Designing a minibinder against a phage antirepressor domain protein

Our target was a phage antirepressor N-terminal domain-containing protein from Gammaproteobacteria.

Target sequence: MMTVPFHGDSLYVVNHNGEPYVPMKPIVEGVGLDWKTQYRKLKQRLNSCMVEMTIQLPGDTQRRPVICLALRKLAGWLQTISPNKVKLKIRDKVIQYQEEC

Starting binder sequence: SLEEYSKFGVILLIDPDKNGNLTAIGMTTKAKTKEEKIRMLKVFLKQMKALYKELKENGASDNNIYIVRAAIELLKIFIEFLENN

Predicted complex (target, then binder):
């Protein structure tokens, strides 16, 4: 198993209570959007599907709070920021969680 | 090694929690253009699919199989997004 310091665009998936979650700051910034603006919008629409995890990601010297979104909600969020309005496909295995989030 | 097939990125398997379950999978790249990012994400996808098959064949824990499967789904979602935007 290999680890290296992080210096570029990153995608992460994190296990939280048996469900996959995605740190959103790297994704938001990776697609060229402002994190503070998108975090506010995420809280307003998807707050029940978000969790704050205190973790140490590669490249960090200490644990820090990381805002994560349930993976099953990522495609829907990406659709809201897509100028092309093309529906993203969602895999059955990832969507088996409840829809109340 | 996973690093050998990419000069522009790495796959990071973040160490398990106290129960031996992986807590995260990280996939990083230094790619700058959208086309380079898509290419690297497809390499990561191929490697994650190979890892998934190996874990299933070797009887790995359901949790470790599940997080690798989730990484595969994340990659598919993001590749599709970049290809359409």

Every structure and binding effect here was computed rather than measured, so take each as a prediction.

The first mutant, K30A+L41F, was predicted to bind about as tightly as its parent, the starting binder. Binder position 30, in a loop, made no lasting contact as either lysine or alanine. In the second helix, L41 had only grazed target L11, whereas phenylalanine packed against it. That closer contact brought no evident benefit to the pair, and the parent stayed.

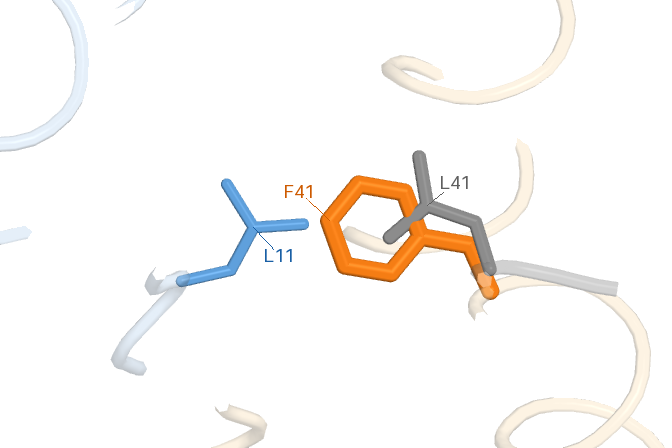
Here is L41F beside target L11, with the old side chain in gray, the new one in orange and the target in blue. Only one of the repeated predictions is pictured each time, with dashes for its possible hydrogen bonds; only those that persist from model to model count as bonds in the text.

As for A70E, the binder ended up with weaker predicted binding. A70, in the binder's third helix, rested against target P20. Glutamate kept that contact and added a salt bridge to target R91. Presumably, fitting a larger, charged group beside the proline cost more than the salt bridge repaid.

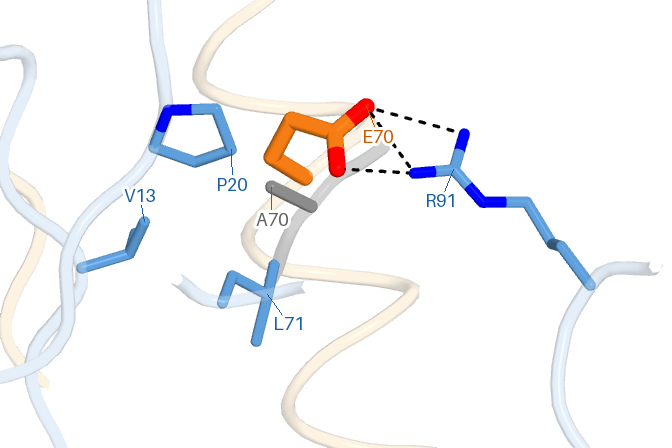
A70E is shown with target V13, P20, L71 and R91.

Introducing E80W left the computed affinity essentially unchanged. Farther along the same helix, E80 had lain against target L88 and K89. Tryptophan held on to L88 and exchanged K89 for target Q79 and K87, apparently an even trade, and it was not kept.

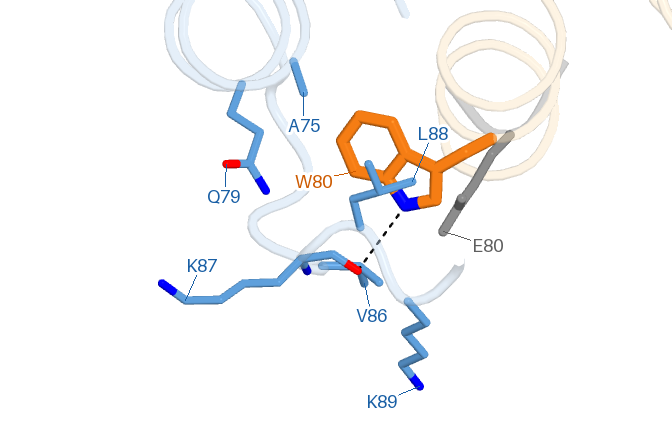
E80W appears among target Q79, K87, L88 and K89.

Taken alone, N84S was expected to bind about as well as the parent. This residue, at the end of the third helix, shared a backbone hydrogen bond with the target's own N84, and serine preserved it. A hydrogen bond from binder N63 to target N15 disappeared without an evident penalty.

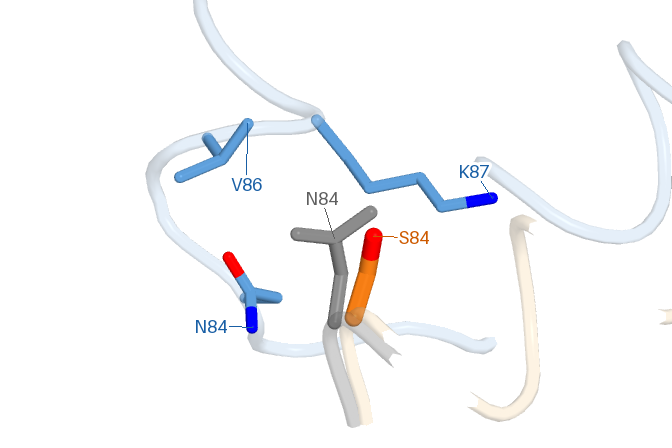
Binder N84S is shown near target N84, V86 and K87.

With F78R+N84S, the binder came out binding worse in the prediction. F78, in the third helix, had nestled against target L11, V31 and L78. Arginine kept only L11 of these, while forming a salt bridge with target D9 and a hydrogen bond to the backbone of target G30. Binder S84 now leaned on target V86. Since N84S alone had been neutral, arginine was the likely culprit, its polar contacts a poor substitute for hydrophobic packing.

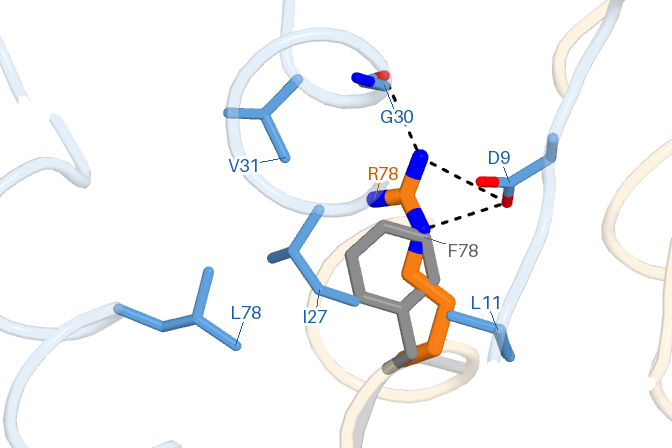
F78R is drawn with target D9, L11, G30, V31 and L78.

Introducing I77F sharply decreased the predicted affinity. On the third helix, isoleucine had packed against target L74 and A75, while the ring met target L71 and A75. Both side chains were hydrophobic, so the trouble was probably shape, with a broad, rigid ring fitting poorly where a compact branched group had sat.

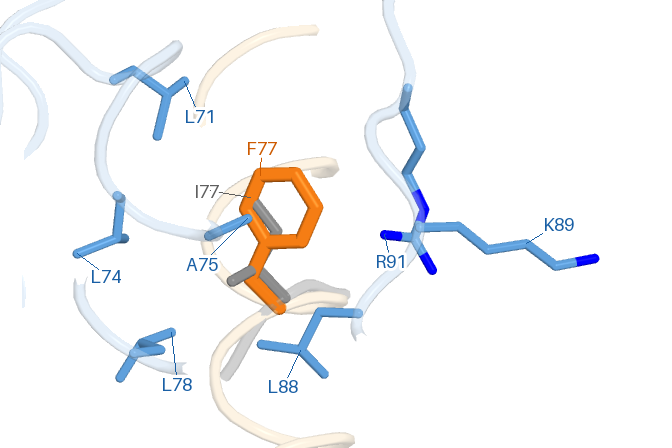
I77F appears beside target L71, L74, A75 and L78.

On its own, E73F was modelled as binding about as tightly as the parent. One helical turn earlier, this residue kept its contact with target V94 and gained target I90. The contacts did not explain why the extra packing earned nothing, and glutamate stayed.

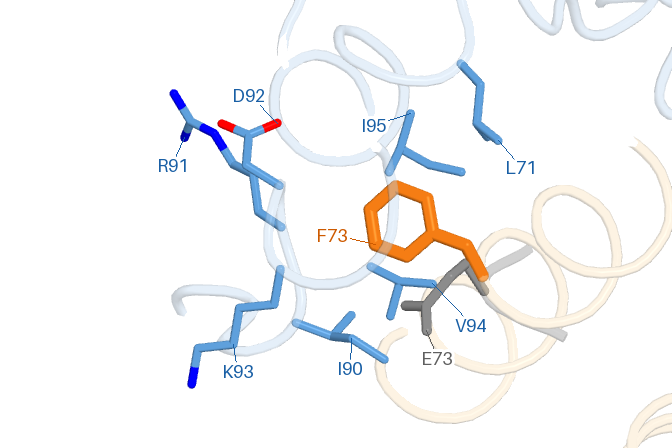
E73F is shown with target L71, I90, R91, V94 and I95.

As for E3K+L13I, predicted binding ended up worse. Neither position, in the binder's first helix and first strand respectively, held a steady contact before or after, although binder I77 lost touch with target L74. An indirect effect through charge or internal packing was possible, but neither mutation could be singled out.

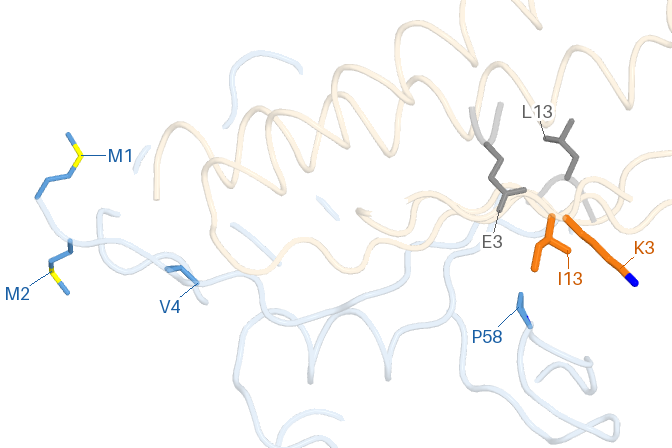
E3K+L13I is drawn with target M1, M2, V4 and P58.

Putting G26L+R69E into the binder greatly lowered its computed affinity. G26, in the second strand, had only brushed target L11 and Y12, and leucine packed against that tyrosine. Position 69, in the third helix, stayed off the target with either charge. Because binder I25 and M27 paired with a target strand through backbone hydrogen bonds, a bulky residue between them may have strained the pairing, though the charge reversal could also have contributed.

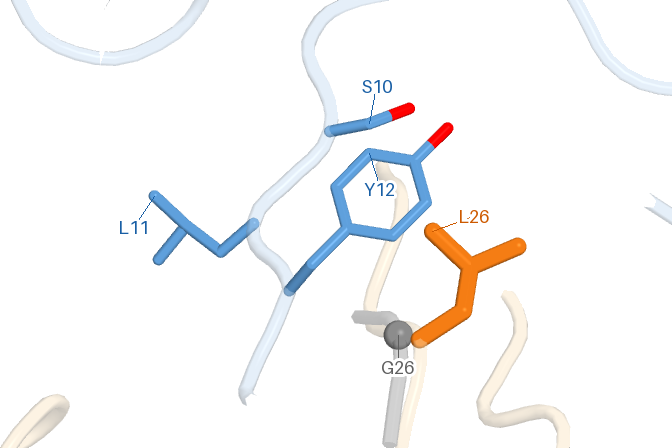
G26L appears alongside target S10, L11 and Y12.

Taken alone, F81I was predicted to bind far less tightly than the parent. Near the end of the third helix, F81 had spanned target L78, I81 and S82, and isoleucine reached only L78. Binder I77 also lost target A75, and binder N85 lost its hydrogen bond to target S82. The ring seemed to help seat this whole end of the helix.

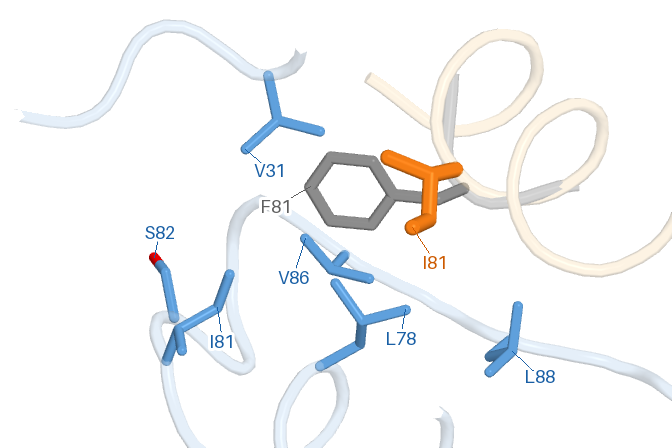
F81I is shown among target V31, L78, I81 and S82.

With F81L, the binder also ended up worse in modelled binding. Leucine gave up the ring's partners for target V86. The same contacts of binder I77 and N85 vanished, and binder F78 lost target V31. New hydrogen bonds from binder K37 to the backbone of target H7 and G8 did not make up for this. Hydrophobicity alone was apparently not enough at position 81.

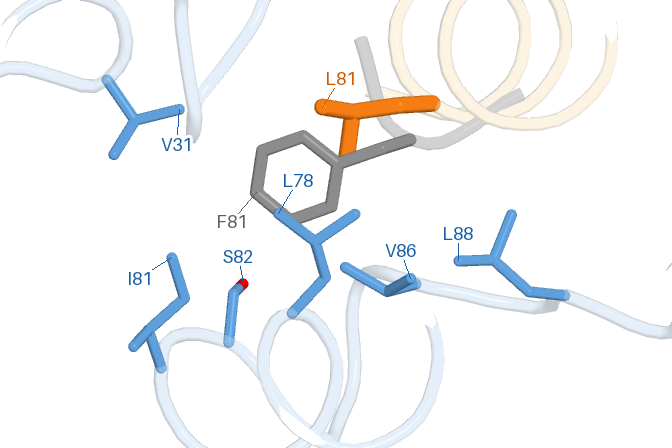
F81L is shown among target L78, I81, S82 and V86.

Introducing L75Y decreased the expected affinity. From the third helix, leucine had scarcely reached target L11, whereas tyrosine packed against it and hydrogen bonded to its backbone. But binder M27 lost its own packing on that residue, and binder I77 lost target L74. The tyrosine seemed to win its contacts at the expense of existing ones.

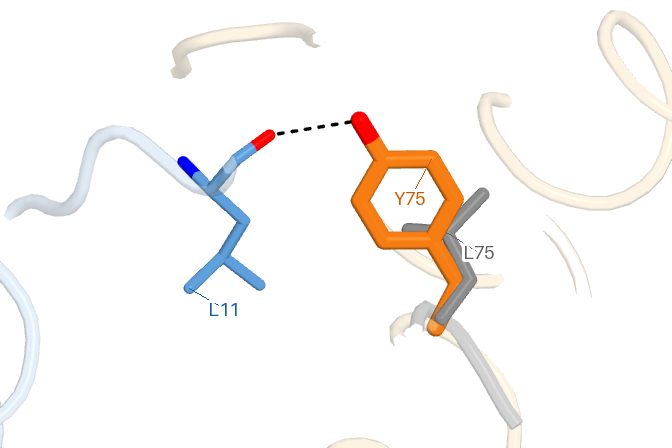
L75Y appears next to target L11.

By itself, A24D was predicted to bind much more weakly than the parent. Alanine, in the second strand, had sat against target V14. Aspartate did too, while binder F81 lost target S82. A carboxylate pressed against valine must shed water without gaining a polar partner, which probably accounted for the penalty.

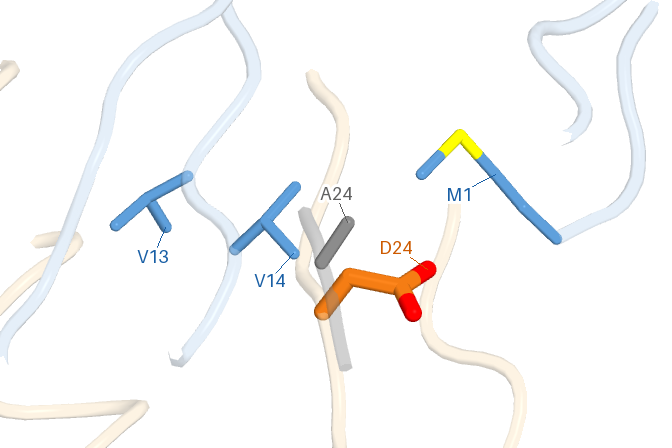
A24D is drawn with target M1, V13 and V14.

As for L41Y, the binder ended up with better predicted binding, and this mutant became the parent. Where leucine had only skimmed target L11 from the second helix, tyrosine packed against both target D9 and L11. The binder shifted on the target, with its K37 meeting target D9 and its F81 slipping off target S82. Recall that phenylalanine here, alongside K30A, had made no difference. That suggested a role for the hydroxyl, which could suit the aspartate while the ring covered the leucine.

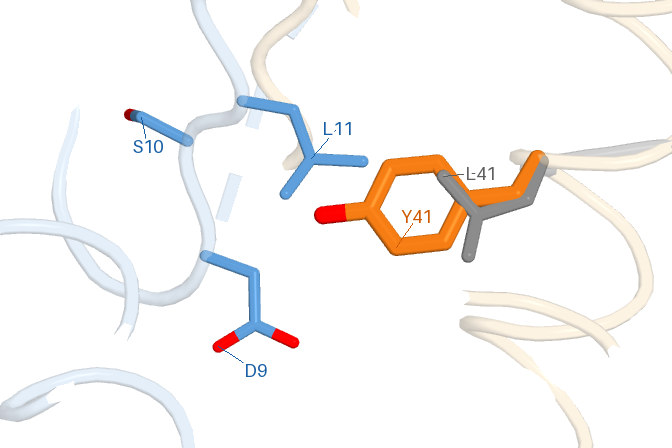
L41Y is shown with target D9, S10 and L11, the old binder laid onto the new pose.

Adding T28Q to this new parent left the computed affinity about where it was. On the second strand, threonine had touched target S10, whereas glutamine packed against target F6 and hydrogen bonded to target Y12. The new partners seemed worth no more than the old, so threonine stayed.

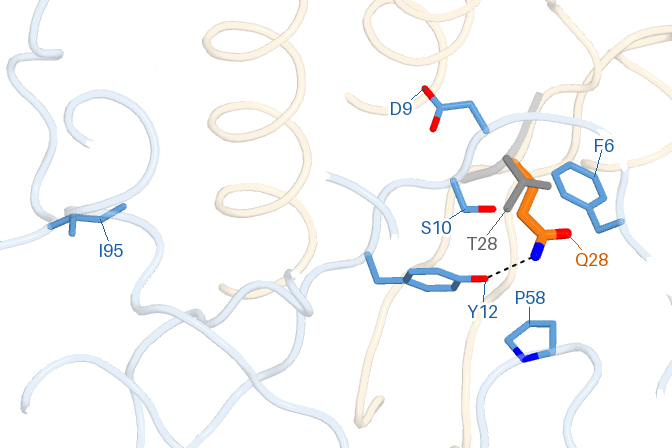
T28Q appears with target F6, S10 and Y12.

The F78M mutant was predicted to bind more tightly than the parent, and it was carried forward with L41Y. Methionine kept target L11 and exchanged target V31 and L78 for I27. Along the third helix, binder E80, F81 and N84 picked up contacts with target L88, S82 and V86, respectively. Unlike arginine, methionine kept this site nonpolar, and its flexibility may have let the helix settle better than the ring had.

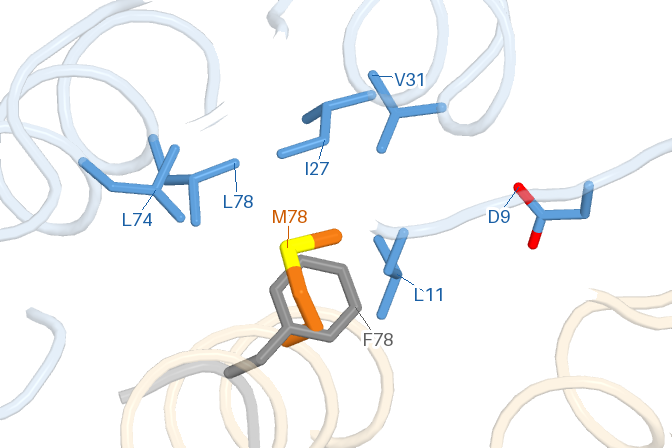
F78M is drawn among target L11, I27, V31 and L78.

With N85Q, modelled binding came out about as before, and the parent stood. The binder's terminal residue hydrogen bonded to target S82 with either amide, so the extra length seemed to matter little. Elsewhere, gains such as binder I14 meeting target Y12 came with binder F81 losing target S82.

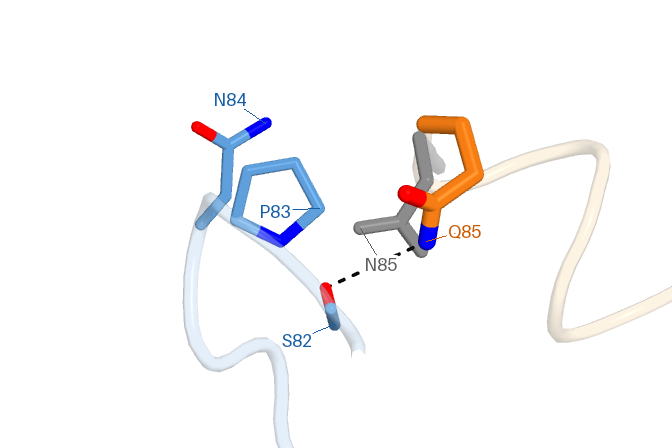
N85Q appears beside target S82, P83 and N84.

Introducing L12H+Y66M increased the predicted affinity, and both mutations were kept. In the first strand, histidine lay against target P58 just as leucine had. In the third helix, Y66 had packed against target P20, while methionine reached target N15 and G18 as well. Binder I14 also gained target Y12, and binder I67 gained target V14. The methionine's broader reach was a plausible explanation, but neither mutation was tried alone, so the credit belonged to the pair.

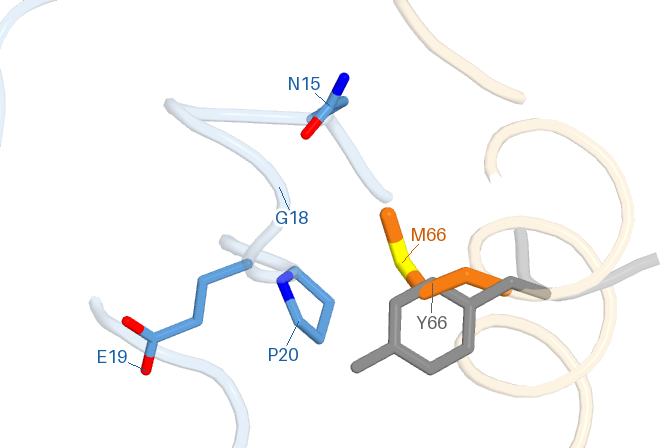
Y66M is shown with target N15, G18, E19 and P20.

That made L12H+L41Y+Y66M+F78M the best design of the series, with a confidently modelled interface and far better predicted binding than the start.

Its sequence was: SLEEYSKFGVIHLIDPDKNGNLTAIGMTTKAKTKEEKIRMYKVFLKQMKALYKELKENGASDNNIMIVRAAIELLKIMIEFLENN

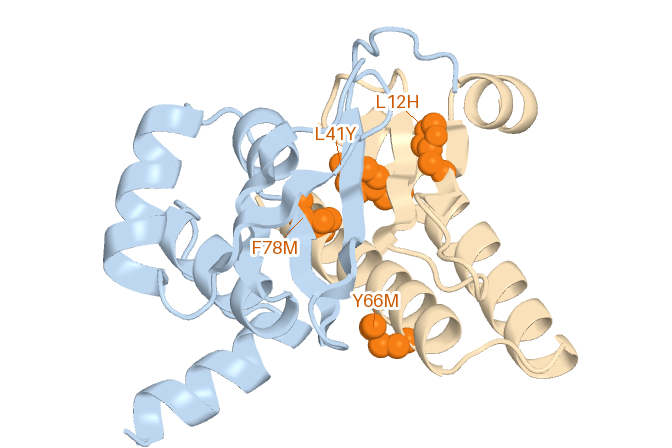
The whole final complex is shown with the target in pale blue, the binder in pale orange and the side chains that differ from the start as orange spheres.

So what did this target want from a binder? The predictions favored a paired strand backed by a largely hydrophobic helix face. Binder T23, I25, M27 and T29 made backbone hydrogen bonds with target N15, V13, L11 and D9, and the best design kept small, uncharged residues at 24 and 26. Along the third helix, the preference was for a small alanine at 70, a branched isoleucine at 77, a flexible, nonpolar methionine at 78 and an aromatic ring at 81, with binder I67 and L74 adding packing. Tyrosine at 41 suited target D9 and L11, and histidine at 12 with methionine at 66 was favored as a pair. Binder positions 28, 73, 80, 84 and 85 tolerated the replacements tried.

The predictions argued against charge at binder positions 24, 70 and 78, against the larger rings tried at 75 and 77, and against trading the ring at 81 for leucine or isoleucine. They also disfavored G26L+R69E and E3K+L13I. Above all, a new salt bridge or hydrogen bond was no assurance of better predicted binding when it came at the expense of a good nonpolar fit.